The target is a HEPN domain-containing protein from Myxococcota, possibly a single domain of it.

Target sequence: MPSHEVWAAAFAKQARSDWAVYQRLTAAGEADCHSLHYLQMACEKIAKAYRIRDLDADIDELMRHHVGFARFVRAFLLSPALRQDFQGQAARLQAIVADASKLAREIERLAPAVDREGRLDNAEYPWPAGDDVIVPCDYDFPNLSLLTAARGRALLKLIRRAMEDFEQLRIQ

Starting minibinder: NRRDLSPEERRRQEEEDAQRDQDWRYFILMQLRRYSGYSDAQLERSAAEMGMTPAMFAAAMAELDA

Computed backbone of the complex, before any changes:
């Protein structure tokens, strides 16, 4: 069995590859479902990379179970170093964490298996809406509209740094 | 529902949203400076990418240095 370090590096490498495709599809003006699909895959894989390396996650169990990207984002934001930098500003940090967690859950829900009983919208498969069927390539993804706003761009920059600086950053 | 807000309520919500956006930008700049070793030039470029004007960036840097 390859080491935790080897597995974590592999997930981080694949996450960066998926992220590059997300950026290219966005720049090309492809349907949102396609770029968002790669965003979701990149986010899921980077979360797994940090959990394997920093939290000693069981690799076989992690591959069989969902690793919450929203939980990763929260852990990343609440790292000891960051909490120290926000000393005396807890309300400001809490607001950032709440915003990030909301957007991260919306990214998680892009996978068709996540939250099927609560939300059917996803980046991959058509879903029923009353007597209609909604097709992802025609859908605007209104619950992710904030990704193009300042907060969303900032979150995406944070996620990109988590991938690019994986060797230097920790969630512990 | 945001569409049902009075003009005063809408203005307050817009001000709260703008402050939240600026808190996010400040947080990212702090992360880049302290954990990624960004120079001032790199921070200014990142700020522009997040939609900050030069005046907003100067204010954020003054807070970061405090």
């Amino acid at each position: 069995m390859p080491s935790h370090e080897v597995w974590a590096a592999a997930f981080a490498k694949q996450a960066r590859s998926d992220w590059a495709v997300y950026q290219r599809l966005t720049a090309a003006g492809e349907a949102d479902c396609h770029s968002l699909h790669y965003l979701q895959m990149a986010c899921e894989k980077i979360a797994k990379a940090y959990r394997i390396r920093d939290l000693d996650a069981d690799i076989d169990e992690l591959m069989r179970h969902h690793v919450g990207f929203a939980r990763f984002v929260r852990a990343f934001l609440l790292s000891p170093a960051l909490r120290q930098d926000f000393q005396g500003q807890a309300a400001r940090l809490q607001a950032i964490v709440a915003d990030a967690s909301k957007l991260a859950r919306e990214i998680e829900r892009l996978a068709p298996a996540v939250d099927r009983e609560g939300r059917l919208d996803n980046a991959e498969y058509p879903w029923p809406a009353g007597d209609d069927v909604i097709v992802p390539c025609d859908y605007d993804f209104p619950n992710l509209s904030l990704l193009t706003a300042a907060r969303g761009r900032a979150l995406l920059k944070l996620i990109r740094r988590a991938m690019e600086d994986f060797e230097q950053l920790r969630i512990q | 529902n945001r569409r049902d807000l009075s003009p005063e309520e809408r203005r307050r919500q817009e001000e709260e949203d703008a402050q939240r956006d600026q808190d996010w930008r400040y947080f990212i700049l702090m992360q880049l400076r302290r954990y990624s070793g960004y120079s001032d030039a790199q921070l200014e470029r990142s700020a522009a990418e997040m939609g900050m004007t030069p005046a907003m960036f100067a204010a954020a840097m003054a807070e970061l240095d405090a």

The structures here are computed, so every effect on binding is a prediction and not a measurement.

Q: What does Asp21→Gln, in the binder's first helix, do to the starting design?

A: It is predicted to impair binding. The swap removes a negative charge, but neither design has a reliable placement on the target, so no contact explains the loss. The starting design remains the reference, the best so far.

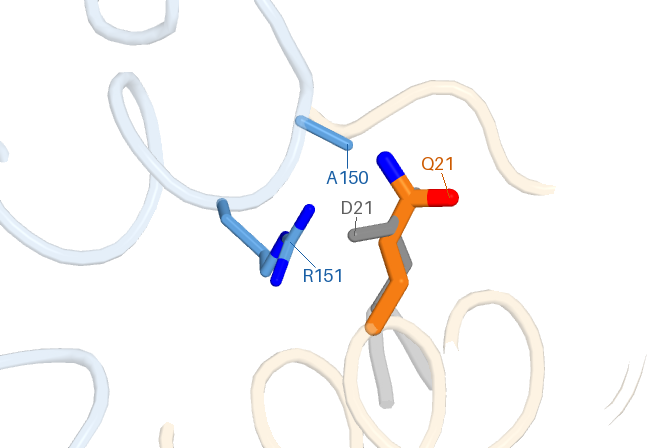
Binder swap Asp21→Gln, with the old side chain gray, the new one orange, and the target's Ala150 and Arg151 blue. Each close-up shows one of several predicted models, with close polar atoms joined by dashes; the text goes by what most predictions agree on, which may be fewer bonds.

Q: What about Asp21→Thr together with Arg34→Lys, in the same helix?

A: The prediction is about level. This variant does find a position, with Thr21 against the target's Arg151 and Lys34 in a salt bridge with the target's Asp85. That brings no overall advantage, and neither swap is kept.

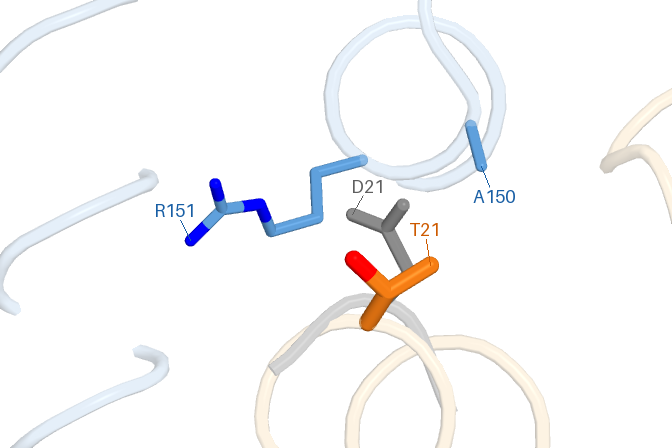
Asp21→Thr, shown with the target's Ala150 and Arg151.

Q: How does the binder fare with Tyr38→Leu in a loop and Glu63→Ala in the third helix?

A: The calculation sees little difference, and the reference stays. With no dependable interface before or after, this round says little about what either position needs.

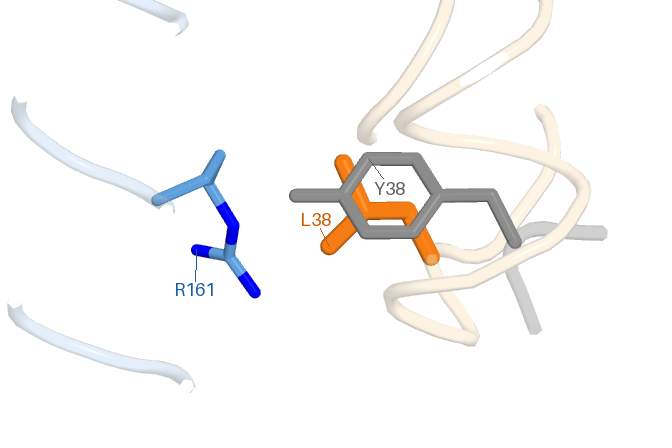
Tyr38→Leu, shown with the target's Arg161.

Q: Does Arg34→Tyr, in the first helix, change the picture?

A: Predicted binding is essentially unchanged. Trading a positive charge for an aromatic ring leaves the binder's placement uncertain, and the swap is dropped.

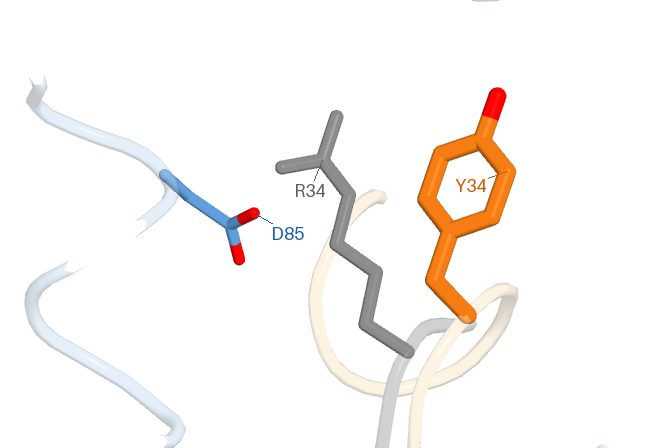
Arg34→Tyr, shown with the target's Asp85.

Q: What follows from Arg25→His, also in the first helix?

A: A large predicted gain. The binder now settles into a defined position, with His25 against the target's Ala150. That small contact hardly explains so much. The target's Arg151, Arg153 and Lys157 make this region positive, so replacing a long, positive arginine with a compact, mostly neutral histidine may remove repulsion or crowding. This design becomes the reference.

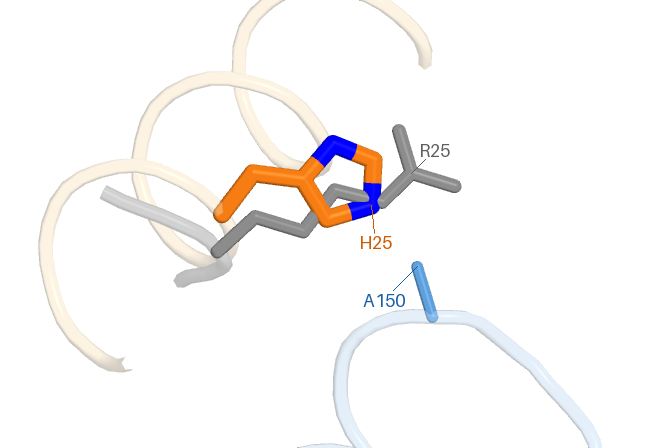
Arg25→His, shown with the target's Ala150.

Q: With His25 in place, what does Phe27→Leu do in the first helix?

A: The binder is less likely to bind, by the model. Phe27 lies in a hydrophobic patch made of the target's Leu77, Leu82, Phe86, Ile96 and Leu158. Leucine no longer reaches Leu77 or Leu158, which suggests that it is too small to fill the space. Although the binder's Asp17 and Asp21 gain salt bridges to the target's Arg151, Phe27 stays.

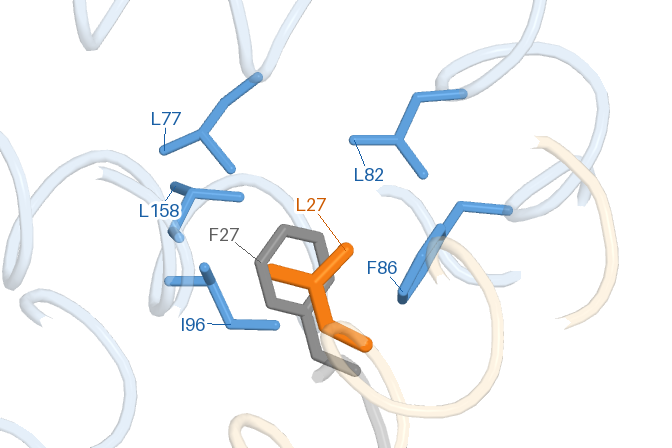
Phe27→Leu, shown with the target's Leu77, Leu82, Phe86, Ile96 and Leu158.

Q: How do Trp24→Met and Gln31→Ile, two turns apart on that helix, fare together?

A: They come out behind in the prediction. Trp24 covers the target's Ile96, Asp99, Ala100, Arg151 and Ala154, and hydrogen-bonds to Asp99. Methionine holds only Ile96 and Ala154 and cannot make that bond. Position 31 meanwhile shifts from the target's Leu158 to Leu82. Losing the broad ring is a plausible cause, though this round cannot separate the swaps. Both are discarded.

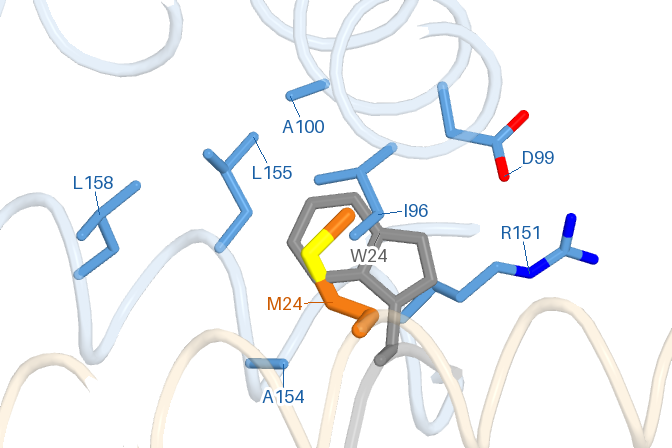
Trp24→Met, shown with target residues including Ile96, Asp99, Arg151 and Ala154.

Q: What happens with Asp23→Tyr and Gln31→Val, both in the first helix?

A: The pair is favored by the calculation. Tyr23 gives up aspartate's salt bridge to the target's Arg92 but lies against both Arg92 and Ala95. Val31 only grazes the target's Leu82 and Leu158, whereas glutamine rested on Leu158. Elsewhere, the binder's Trp24 reaches the target's Leu155, and its Tyr35 reaches Leu82 and Leu169. A small nonpolar residue at 31 may let its neighbors settle better, but neither swap can claim the credit alone. Both enter the reference.

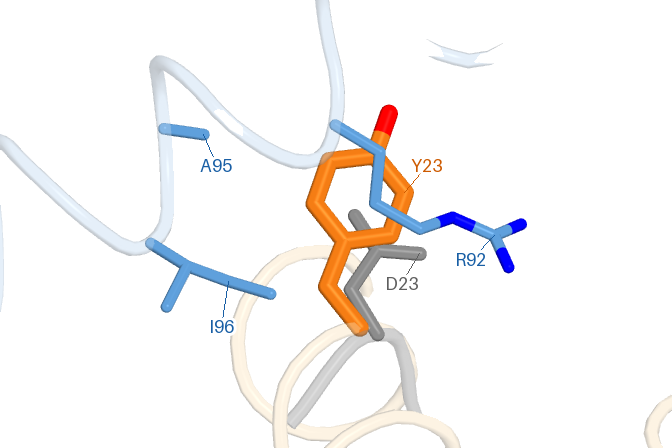
Asp23→Tyr, shown with the target's Arg92, Ala95 and Ile96.

Q: How does the model respond to Ile28→Glu in the first helix, with Tyr38→Leu in the loop?

A: It predicts a large loss, and the binder no longer docks reliably. In the reference, Ile28 sits against the target's Ala154, Lys157 and Leu158, while Tyr38 hydrogen-bonds to the target's Arg161. Glutamate would put a charge on a largely nonpolar surface, and leucine has no hydroxyl for the bond. Either could matter, and neither is kept.

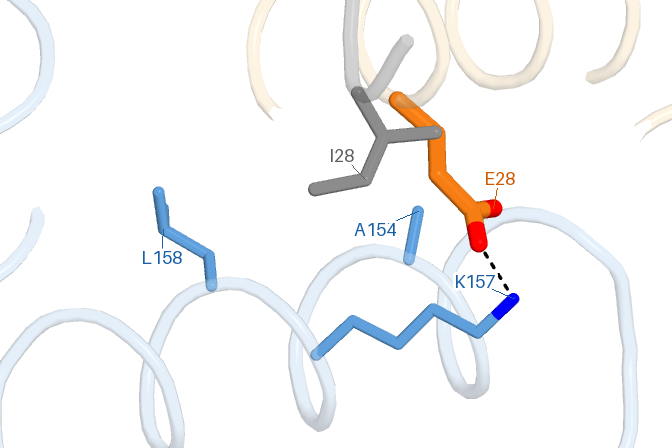
Ile28→Glu, shown with the target's Ala154, Lys157 and Leu158.

Q: And Leu32→Met in the first helix, with Glu63→Arg in the third?

A: This variant comes out far behind in the prediction, with no trustworthy placement. Leu32 had rested on the target's Lys157 and Arg161, and Glu63 had formed a salt bridge with the target's Arg92. Reversing that charge probably turns attraction into repulsion, although the more flexible methionine may contribute. The reference stands.

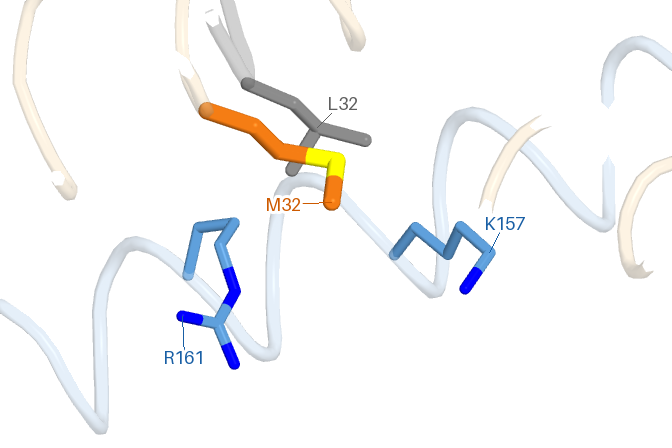
Leu32→Met, shown with the target's Lys157 and Arg161.

Q: What comes of pairing Trp24→Met with Tyr26→Phe in the first helix?

A: The pair is strongly disfavored by the calculation, and the defined interface disappears. Tyr26 had leaned on the target's Phe86, which phenylalanine could in principle also do. Methionine is the more drastic change, removing the ring that spans from the target's Ile96 to Leu155 and bonds to Asp99. It is the likelier cause, and both swaps are set aside.

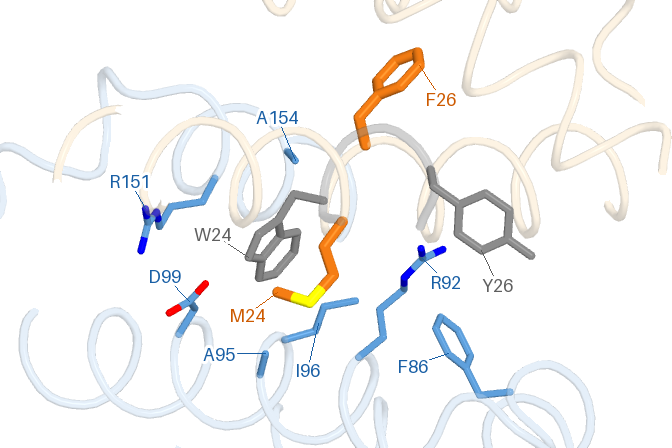
Trp24→Met and Tyr26→Phe laid onto the earlier design's pose, with target residues including Phe86, Ile96 and Asp99.

Q: What is the effect of Tyr23→Asp together with Met30→His, in the same helix?

A: They are predicted to improve binding. Asp23 loses tyrosine's contact with the target's Ala95 but restores the salt bridge to Arg92. His30 lies against the target's Asp85 and Phe86, as methionine did, and adds a hydrogen bond to Asp85. The binder's Tyr26 also gains a hydrogen bond to the target's Gln89. Better polar pairing beside the hydrophobic patch may explain the joint gain. The new reference carries His25, His30 and Val31, with position 23 back to its original aspartate.

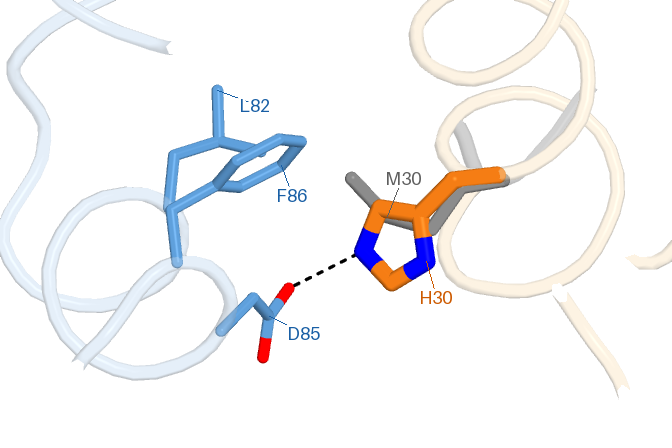
Met30→His, shown with the target's Leu82, Asp85 and Phe86.

Q: How do Asp17→Gln and Ile28→Asp, along the first helix, compare with that reference?

A: They make binding much less likely, by the model, and leave no reliable placement. Asp17 only brushed the target's Arg151, whereas Ile28 lay against the target's Ala154, Lys157 and Leu158. Both acidic replacements at 28 have now accompanied a collapse, which suggests that burying a charge there is costly, even near a lysine. The swaps are dropped.

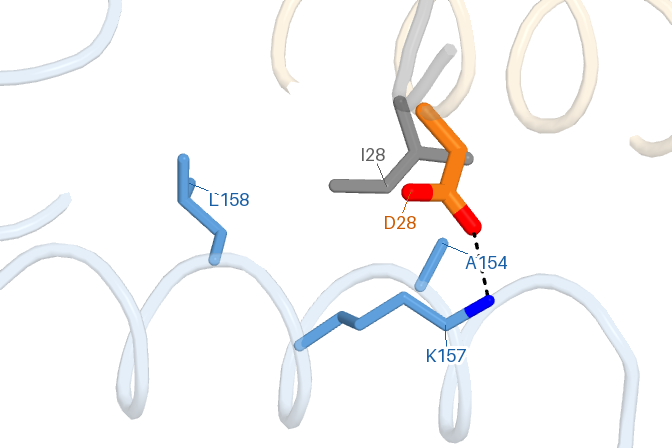
Ile28→Asp, shown with the target's Ala154, Lys157 and Leu158.

Q: What does Trp24→Met do on its own?

A: It causes a large predicted loss. Methionine still touches the target's Ile96, Ala100 and Arg151, but gives up Ala154, Leu155 and Asp99, including the hydrogen bond. New salt bridges from the binder's Asp17 and Asp21 to Arg151 do not make up for it. With the swap isolated, the loss belongs to position 24, probably because a thin chain cannot replace a broad ring with a hydrogen-bond donor. Trp24 stays.

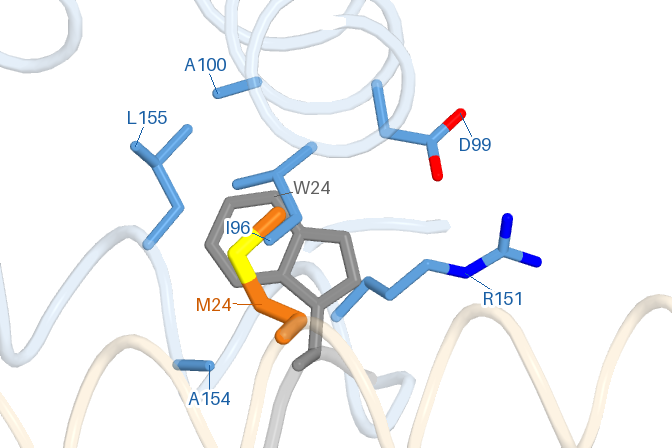
Trp24→Met, shown with the target's Ile96, Asp99, Ala100, Arg151, Ala154 and Leu155.

Q: What if threonine goes into two first-helix positions, as Asp17→Thr and Ile28→Thr?

A: The prediction barely moves. Thr17 brushes the target's Arg151 as aspartate did, and Thr28 keeps the target's Leu158 while losing Ala154 and Lys157. The binder's Phe27 picks up the target's Leu93 and Leu158, perhaps compensating. Threonine is branched like isoleucine and uncharged, which may be why it is tolerated where the acids apparently are not. The reference is unchanged.

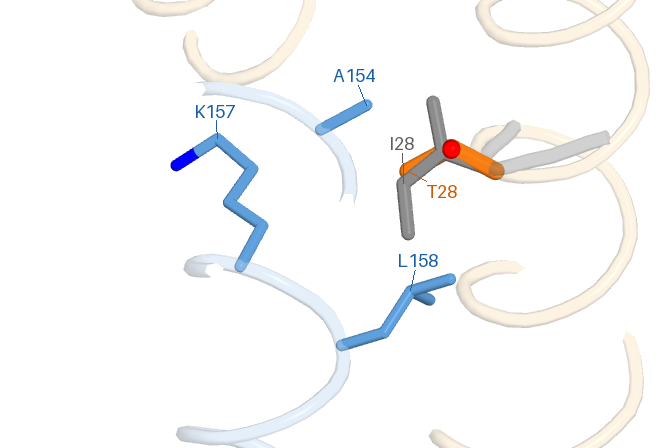
Ile28→Thr, shown with the target's Ala154, Lys157 and Leu158.

Q: How does Trp24→Tyr fare alongside Met50→Gln in the second helix?

A: The pair is predicted to impair binding severely. Tyr24 keeps a hydrogen bond to the target's Asp99 and adds one to the backbone of Ile96, but no longer covers Ala100 or Leu155. Gln50 keeps its backbone hydrogen bond to the target's Arg153 and its contact with Lys157, but loses methionine's packing against Arg153 and Ala154. Hydrogen bonds seem unable to replace the nonpolar coverage, though the loss cannot be assigned to one swap. Neither is kept.

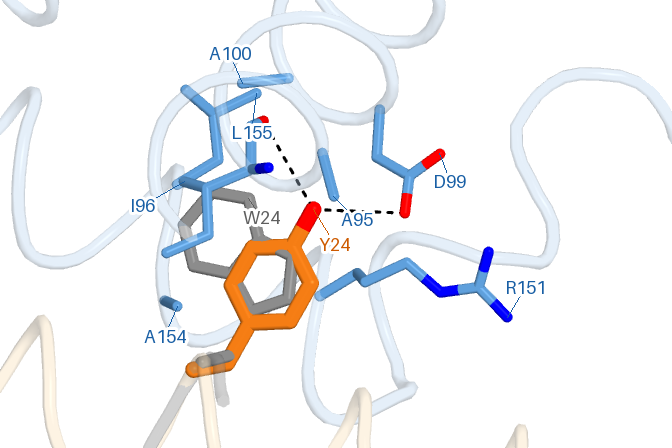
Trp24→Tyr, shown with target residues including Ile96, Asp99, Ala100 and Leu155.

Q: What is the result of Arg20→Thr with Phe27→Ile, both in the first helix?

A: They are heavily disfavored by the calculation. Arg20 lay against the target's Ala95 and formed a salt bridge with Asp99. Threonine avoids arginine's like-charge approach to the target's Arg151, which it now touches, but loses both interactions. Ile27 retains the target's Phe86 and Ile96 while losing Leu77 and Leu82. As with leucine, the patch appears underfilled, and the missing salt bridge may add to the cost. The reference stays.

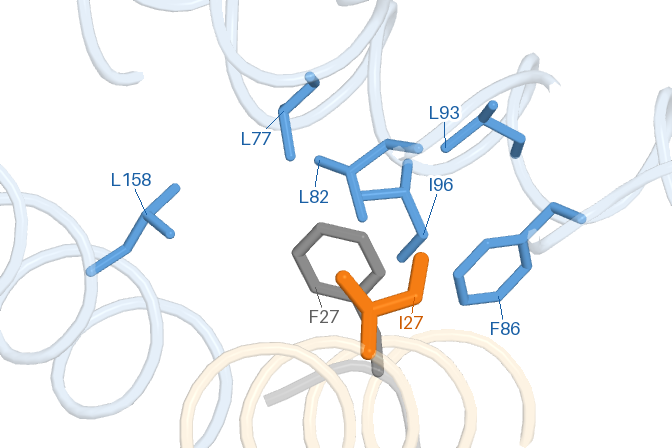
Phe27→Ile, shown with target residues including Leu77, Leu82, Phe86 and Ile96.

The best design overall is the reference from round twelve, carrying Arg25→His, Met30→His and Gln31→Val. It has a confidently modeled interface and is predicted to be far more likely to bind than the start.

Final sequence: NRRDLSPEERRRQEEEDAQRDQDWHYFILHVLRRYSGYSDAQLERSAAEMGMTPAMFAAAMAELDA

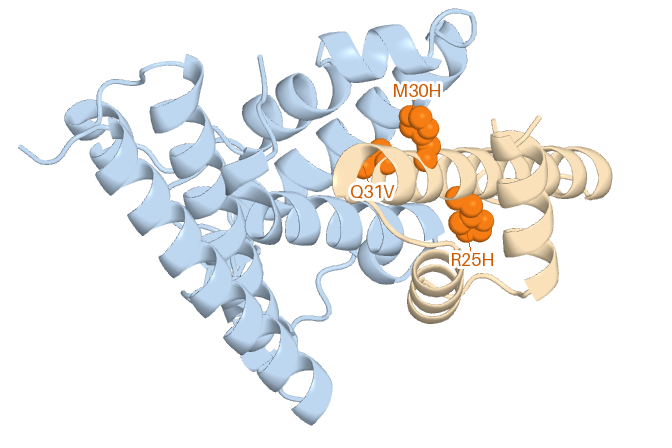
The whole final complex, with the target pale blue, the binder pale orange, and side chains that differ from the start as orange spheres.

The predictions favor a binder helix that lays large aromatic side chains across this target's nonpolar surface. Trp24 spans the target's Ile96, Ala100, Ala154 and Leu155 while bonding to Asp99, and Phe27 fills the patch of Leu77, Leu82, Phe86 and Ile96. Single swaps support both choices. Binder position 28, against the target's Leu158, appears to need an uncharged side chain such as isoleucine or threonine, and position 25 does far better in the model with histidine than with arginine.

Around that core, the favored design matches the target's polar groups, although this evidence comes from paired swaps. The binder's Arg20 meets the target's Asp99, Asp23 and Glu63 meet Arg92, His30 meets Asp85, and Tyr38 meets Arg161. The binder's Leu32 and Met50 lie against the target's Lys157, and a small valine is accommodated at 31. The predictions argue against smaller side chains at 24 or 27, acids at 28, arginine at 25 and probably at 63, and giving up core packing for extra salt bridges to the target's Arg151.